Interviewer: What surface does the binder cover?

Designer: It lies along an exposed strand edge of a bacterial MABP domain-containing protein and reaches the loops nearby, which offer aromatic and other nonpolar side chains.

Interviewer: The target sequence is: MPNSKLAITNFTIQSIGSAGPQYEHGWEFFPTDLNATVRGNYIYCGFQQGTTDPVTEVNFIAYDGAQSAPIPGWEWSPEDLNKGAKGQYIYMYWRRGNGHKPITSMTFLVTSSSTPPQISGYTQVGCDLNKGAGGEYIWAYYSNTAQPFAFKKELFERA

The starting design, an 86-residue minibinder, is: MLKVFASIDEKENRIFLRAYDLDDKSKKPAFYAIFQITGDDVSPYSLRVRKSSKEILEELLKGIKELKLTEEQIKKLRKILESILQ

Predicted starting complex, target first:
């Protein structure tokens, strides 16, 4: 049985009409609604953890128009993270290997700051997830060194 | 004038932090965070920063000292808070 360090092995984006992620078999979810500053669907980032073929790179990219395919060499979610808002179209991409370190953790910061702050032990990645929509900014961060989580269930977010 | 709350959910090993600016009539927290504890490590799970100030940082650190955390957990938590609160 493998006892290697746990890392994130997959991502998904769930767009739903009610608050709180709809837990599906085999998926955990970060608690932040990525569409928190506008009306529309709630958008949650889900993940899986394991020791085999971990995700090593992640990005969030904004476009003026909707995208119908991933960037060559990247996996993606086809869900626009800015869905139902006036802003740009924003998509999550990830890939594996390429000599990069496994991603062990992610977090999202909802803030009034147009400049993402540094978070010790984390690397800021991608664009503002509310780009062009107004309201608060949402910044994504990943870590290659934070210990993996052993999630059983999403915690209540008390924002 | 600030009012801060710091607590641990020992069942799920999570730290909850909130700061309210009592001069802000919105009643929304100026700062809200949930951290996951895993051994000696602490990781940000959910973060919302509506206001960033040295006073918020100082008051949160006072509240954190009242919690049953190891020295290493406090050190890691402090580093993260210092990086996001100026």
């Amino acid at each position: 049985m493998p006892n290697s360090k746990l890392a994130i092995t997959n991502f998904t984006i769930q767009s739903i009409g009610s608050a709180g992620p709809q837990y599906e078999h085999g998926w955990e979810f970060f608690p932040t609604d990525l569409n928190a500053t506008v009306r529309g669907n709630y958008i949650y980032c889900g993940f899986q953890q394991g020791t085999t073929d971990p995700v090593t790179e992640v990005n969030f990219i904004a476009y003026d128009g909707a995208q119908s395919a991933p960037i060559p060499g990247w996996e993606w979610s086809p869900e626009d993270l800015n869905k139902g808002a006036k802003g740009q179209y924003i998509y999550m991409y990830w890939r594996r290997g390429n000599g990069h370190k496994p991603i062990t953790s992610m977090t999202f910061l909802v803030t009034s700051s147009s400049t993402p702050p540094q978070i010790s032990g984390y690397t800021q990645v991608g664009c503002d997830l509310n780009k062009g929509a107004g309201g608060e900014y949402i910044w994504a961060y990943y870590s290659n060194t934070a210990q993996p989580f052993a999630f059983k269930k999403e915690l209540f977010e008390r924002a | 004038m600030l009012k801060v709350f710091a607590s641990i959910d020992e069942k799920e090993n999570r730290i909850f932090l909130r700061a309210y600016d009592l001069d802000d009539k919105s009643k929304k927290p100026a700062f809200y965070a949930i951290f996951q504890i895993t051994g000696d490590d602490v990781s940000p799970y959910s973060l919302r920063v509506r206001k960033s100030s040295k006073e918020i940082l100082e008051e949160l650190l006072k509240g954190i000292k009242e919690l049953k955390l190891t020295e290493e957990q406090i050190k890691k938590l402090r580093k993260i808070l210092e990086s996001i609160l100026q």

How do they meet?

Designer: The binder's fourth strand pairs with the target's backbone around Val110, and its second helix rests against target Ile119. All structures and all gains or losses in binding here are computed, with no measurement to confirm them.

Interviewer: What does Ile84 to Met do in that helix?

Designer: The predicted effect is positive. Met84 keeps the contact with target Ile119 and adds a backbone hydrogen bond to Gln118. Binder Ser83 now also touches Gln118, though Tyr45 loses target Leu155. The flexible methionine may let the helix settle closer. This mutant becomes the current lead.

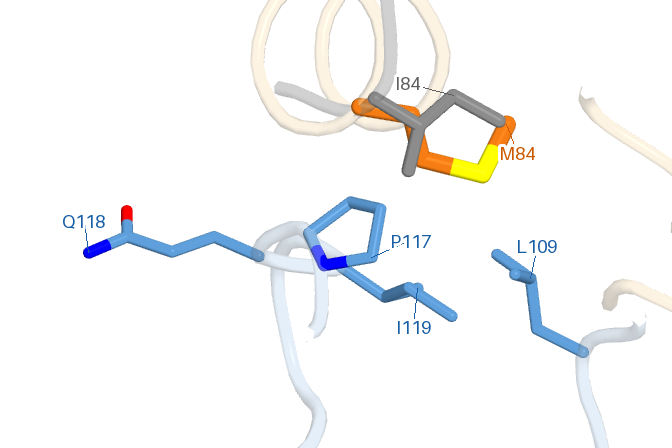
Ile84 to Met, with the old side chain gray, the new one orange, and target Leu109, Pro117, Gln118 and Ile119 blue. Dashes in these pictures mark polar contacts in a single prediction; only those that persist from model to model count as bonds in the text.

Interviewer: And Pro44 to Lys, in the fourth strand?

Designer: It is predicted to bind far worse. Proline sits against target Thr107 and Tyr122, whereas the lysine mutant has no reliable placement on the target. A long, charged chain may not fit there.

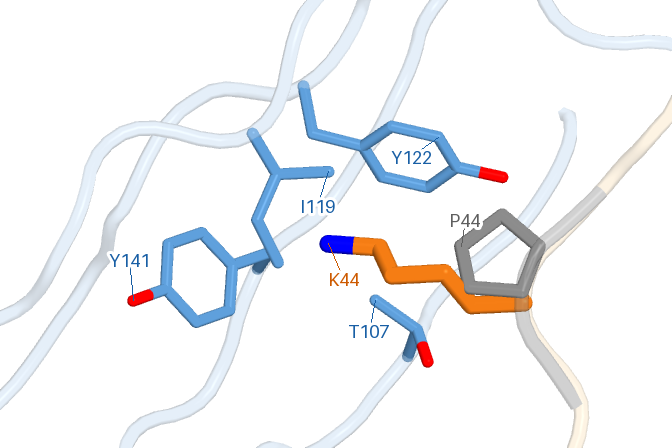
Pro44 to Lys, overlaid on the earlier pose, with target Thr107, Ile119 and Tyr122.

Interviewer: Further along that strand, Val49 to Thr?

Designer: Predicted binding is about the same. The backbone still bonds to target Val110, Thr111 and Ser112. The new hydroxyl adds a hydrogen bond to Thr111, which may merely repay the cost of leaving water. Valine stays.

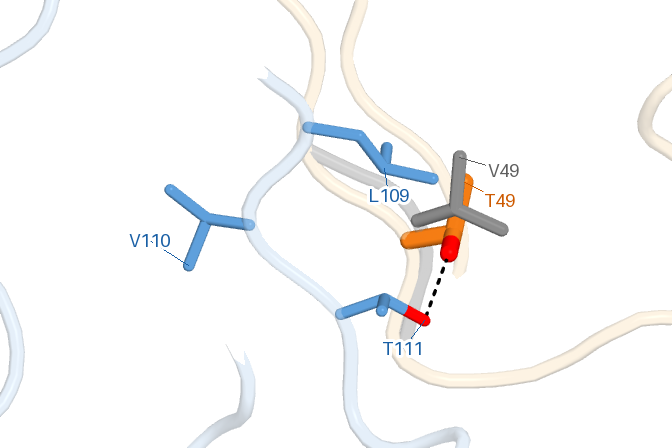
Val49 to Thr, with target Leu109, Val110 and Thr111.

Interviewer: What about Val49 to Leu?

Designer: This mutant is predicted to bind better and becomes the current lead. Its backbone hydrogen bonds match valine's, so the contacts leave the gain unexplained.

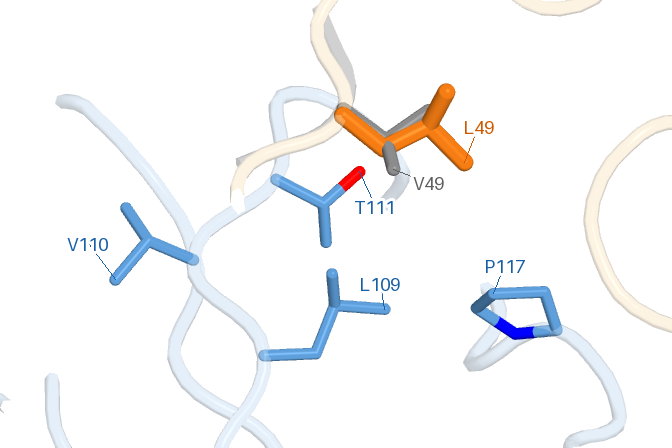
Val49 to Leu, with target Leu109, Thr111 and Pro117.

Interviewer: How does Lys11 to Arg fare?

Designer: The predicted effect is neutral. Neither residue makes lasting contact with the target from this binder loop, so the lysine is retained.

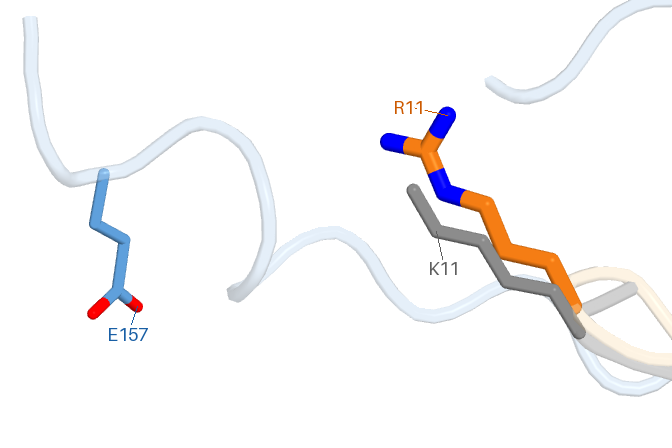
Lys11 to Arg, with target Glu157.

Interviewer: And Pro44 to Leu?

Designer: The predicted effect is strongly negative. Proline's fit against target Thr107 and Tyr122 again gives way to an uncertain pose. Leucine is uncharged, so charge alone cannot explain both results. Proline's compact ring, or its restraint of the backbone, probably matters.

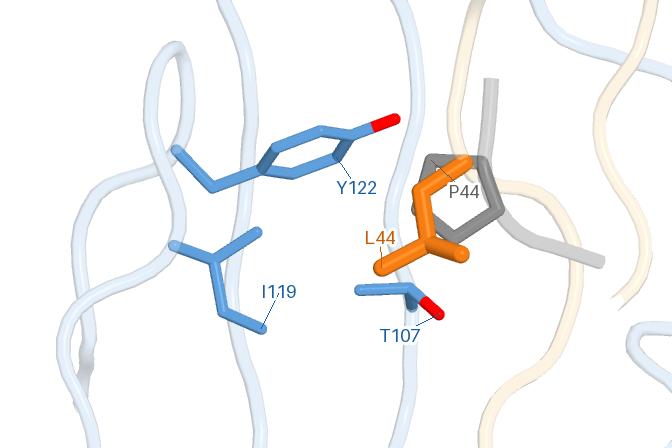
Pro44 to Leu, with target Thr107, Ile119 and Tyr122.

Interviewer: What happens with Leu49 to His?

Designer: Histidine is predicted to bind worse. It preserves the backbone bonds and, like threonine, adds a hydrogen bond to target Thr111. A polar ring may suit this spot less well than leucine does.

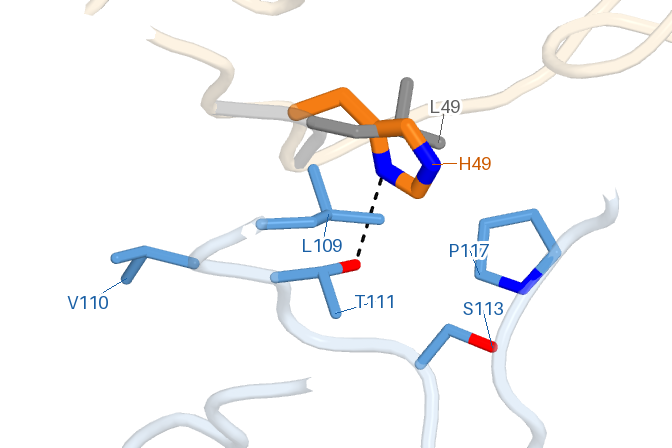
Leu49 to His, with target Leu109, Thr111 and Pro117.

Interviewer: Take Gln36 to Asn together with Ser83 to Asn.

Designer: The pair is predicted to bind far worse. Asn36, in the third strand, still touches target Phe149. Asn83 keeps contact with Gln118 but loses serine's hydrogen bonds to the Gln118 and Ser120 backbone, and binder Met84 loses its bond to Gln118. That points toward the helix, although neither mutation is tested alone.

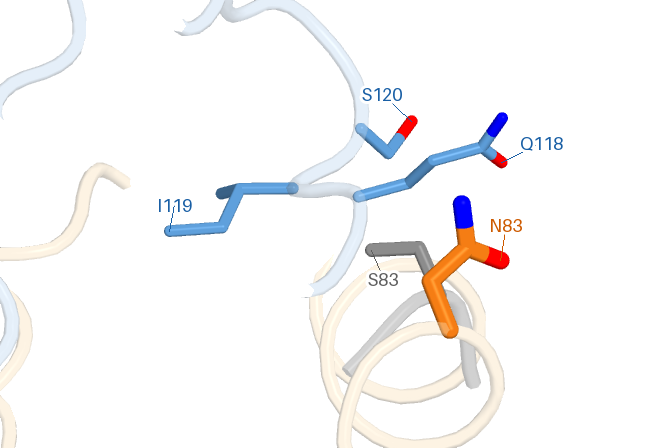
Ser83 to Asn, with target Gln118, Ile119 and Ser120.

Interviewer: And Gln36 to Glu by itself?

Designer: Predicted binding hardly moves. Glutamate has nearly glutamine's shape and also lies against target Phe149. Hydrogen bonds appear from binder Ser43 to target Gln147 and from Pro44 to target Thr107, without a clear benefit. Glutamine stays.

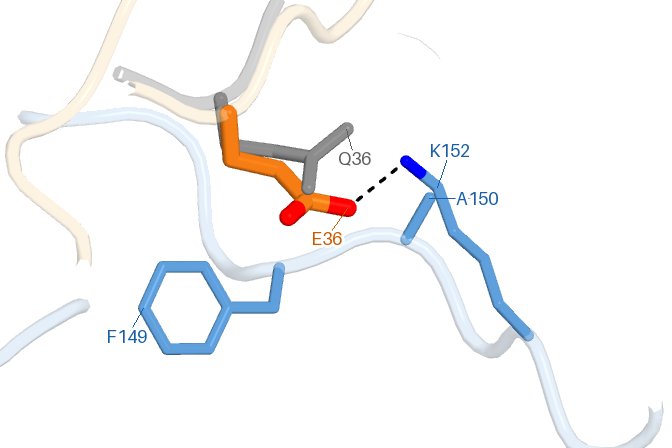
Gln36 to Glu, with target Phe149, Ala150 and Lys152.

Interviewer: What of Leu47 to Val with Arg48 to Gln?

Designer: Their predicted effect is strongly negative. Val47 retains the contact with target Leu109 and the backbone pairing with Val110. Gln48, however, only grazes Val110 and loses arginine's salt bridge to target Glu136, while binder Leu49 loses its bond to Thr111. The missing charge is a plausible cause, but the smaller valine could contribute.

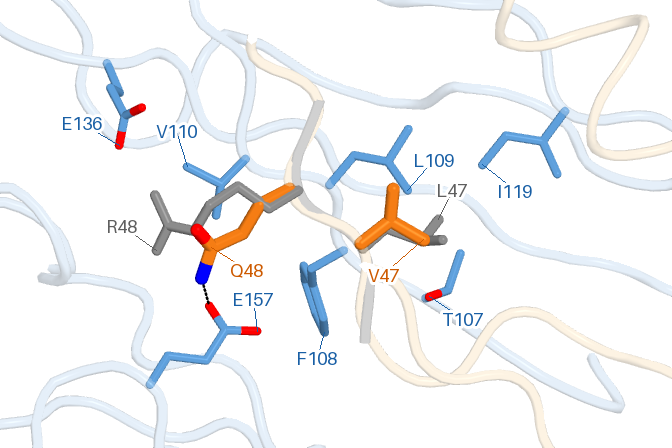
Leu47 to Val and Arg48 to Gln, with target Leu109, Val110 and Glu136.

Interviewer: How about Arg14 to Tyr plus Ser83 to Thr?

Designer: Together they leave predicted binding about level, and neither is kept. Arg14, in the second strand, only brushes target Leu155, and tyrosine makes no persistent contact. Thr83 keeps the hydrogen bond to target Ser120 but lets go of Gln118 and Ile119, while binder Met84 gains Pro117. A small hydroxyl side chain may be enough here.

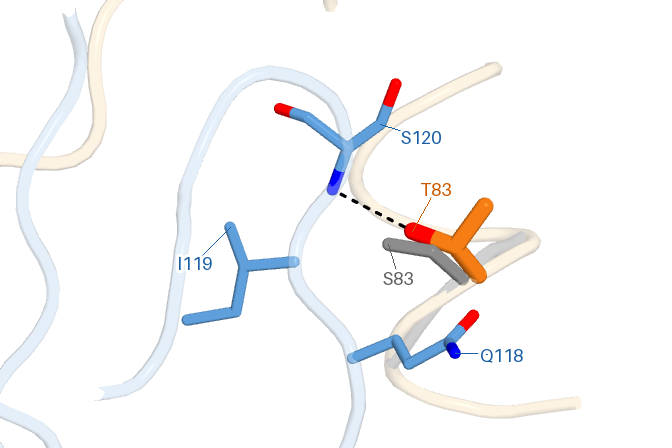
Ser83 to Thr, with target Gln118, Ile119 and Ser120.

Interviewer: And Leu49 to Trp?

Designer: It is predicted to bind worse. Tryptophan keeps the backbone bonds and adds packing against target Leu109, Thr111, Ser113 and Pro117, so lost contact is not the explanation. Along with histidine, it suggests that rigid rings fit poorly here.

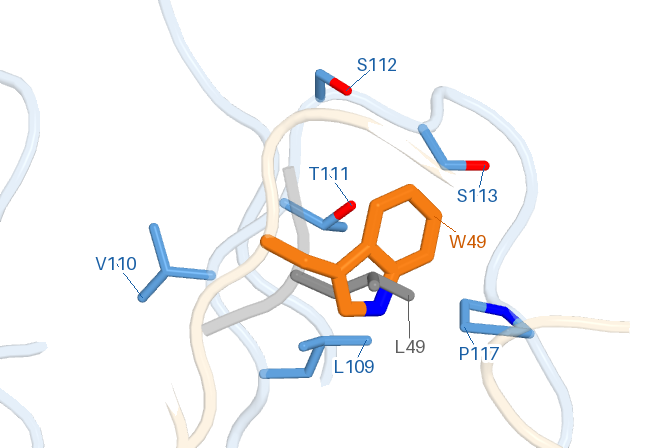
Leu49 to Trp, with target Leu109, Thr111, Ser113 and Pro117.

Interviewer: What do Glu12 to Lys and Leu47 to Glu do together?

Designer: The mutant is predicted to bind far worse, and no dependable pose emerges. Glu12, in a loop, has only glancing contact with target Lys152 and Glu154, whereas Leu47 rests on target Leu109 within the strand pairing. A charge against that nonpolar surface is the likelier problem, though the mutations are not separated.

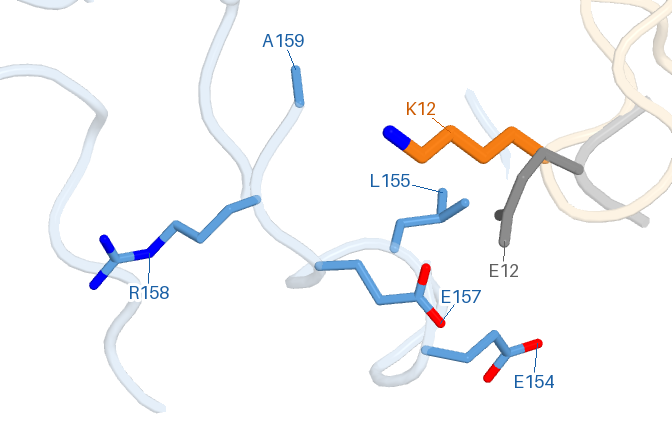
Glu12 to Lys, overlaid on the earlier pose, with target Glu154, Leu155 and Glu157.

Interviewer: And Tyr45 to Phe with Lys79 to Leu?

Designer: The predicted effect is positive, making this the current lead. In the fourth strand, Tyr45 touches target Pro31 and Phe149; phenylalanine adds Phe30 and Phe151. Shedding the hydroxyl may suit that aromatic cluster. Helix position 79 only skims target Ser120 either way. Binder Thr38 also gains contacts with target Pro148 and Ala150, and Ser43 bonds to Gln147. Neither mutation can be credited alone.

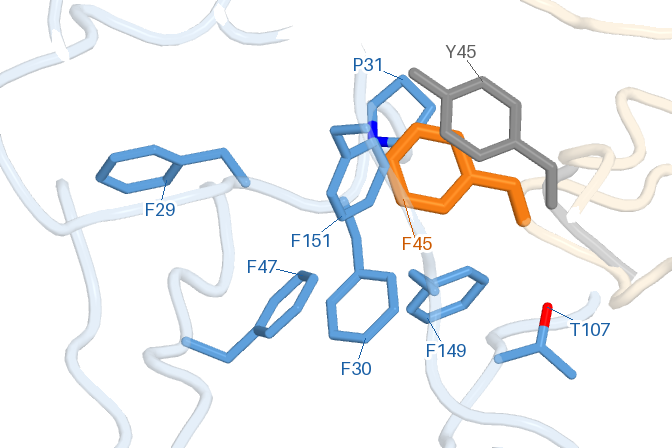
Tyr45 to Phe, with target Phe30, Pro31, Phe149 and Phe151.

Interviewer: What about Leu47 to Arg with Arg50 to Leu?

Designer: The predicted effect is strongly negative, with no trustworthy pose. In the current lead, Leu47 lies against target Leu109 and pairs with Phe108 and Val110, while Arg50, just past the strand, forms a salt bridge to target Glu136. Adding charge at a nonpolar site or removing that bridge could each be responsible.

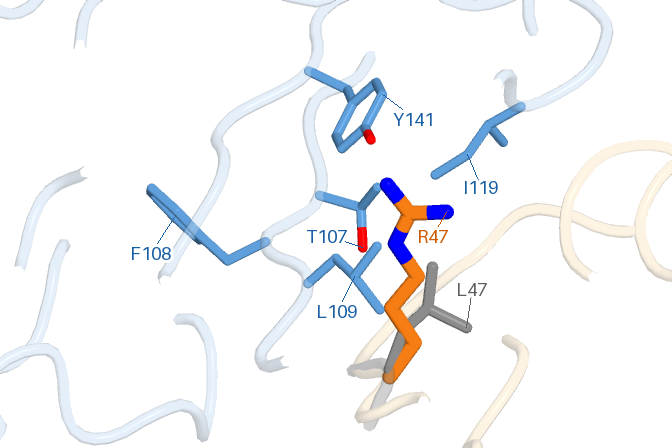
Leu47 to Arg, overlaid on the earlier pose, with target Phe108, Leu109 and Ile119.

Interviewer: Which design comes out best overall?

Designer: The one carrying Ile84 to Met, Val49 to Leu, Tyr45 to Phe and Lys79 to Leu. It is predicted to bind far better than the start, with a confidently modelled interface.

Its sequence is: MLKVFASIDEKENRIFLRAYDLDDKSKKPAFYAIFQITGDDVSPFSLRLRKSSKEILEELLKGIKELKLTEEQIKKLRLILESMLQ

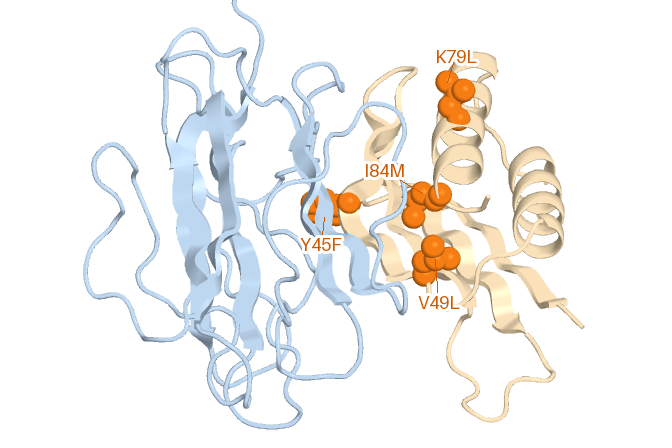
The final complex, with the target pale blue, the binder pale orange and the changed side chains as orange spheres.

Interviewer: So what does this target want from a binder?

Designer: The predictions favor a strand paired with the target's backbone from Phe108 to Ser112, with proline at binder position 44 and leucines at 47 and 49. They favor arginines at 48 and 50 facing target Glu136, and probably phenylalanine at 45 in the aromatic cluster. On the helix, they favor methionine at 84 against target Ile119 and a small hydroxyl at 83 bonding to the Ser120 backbone.

They argue against replacing Pro44 or putting rings at 49. Less certainly, since those mutations come in pairs, they disfavor charge at 47, asparagine at 83 and losing either arginine.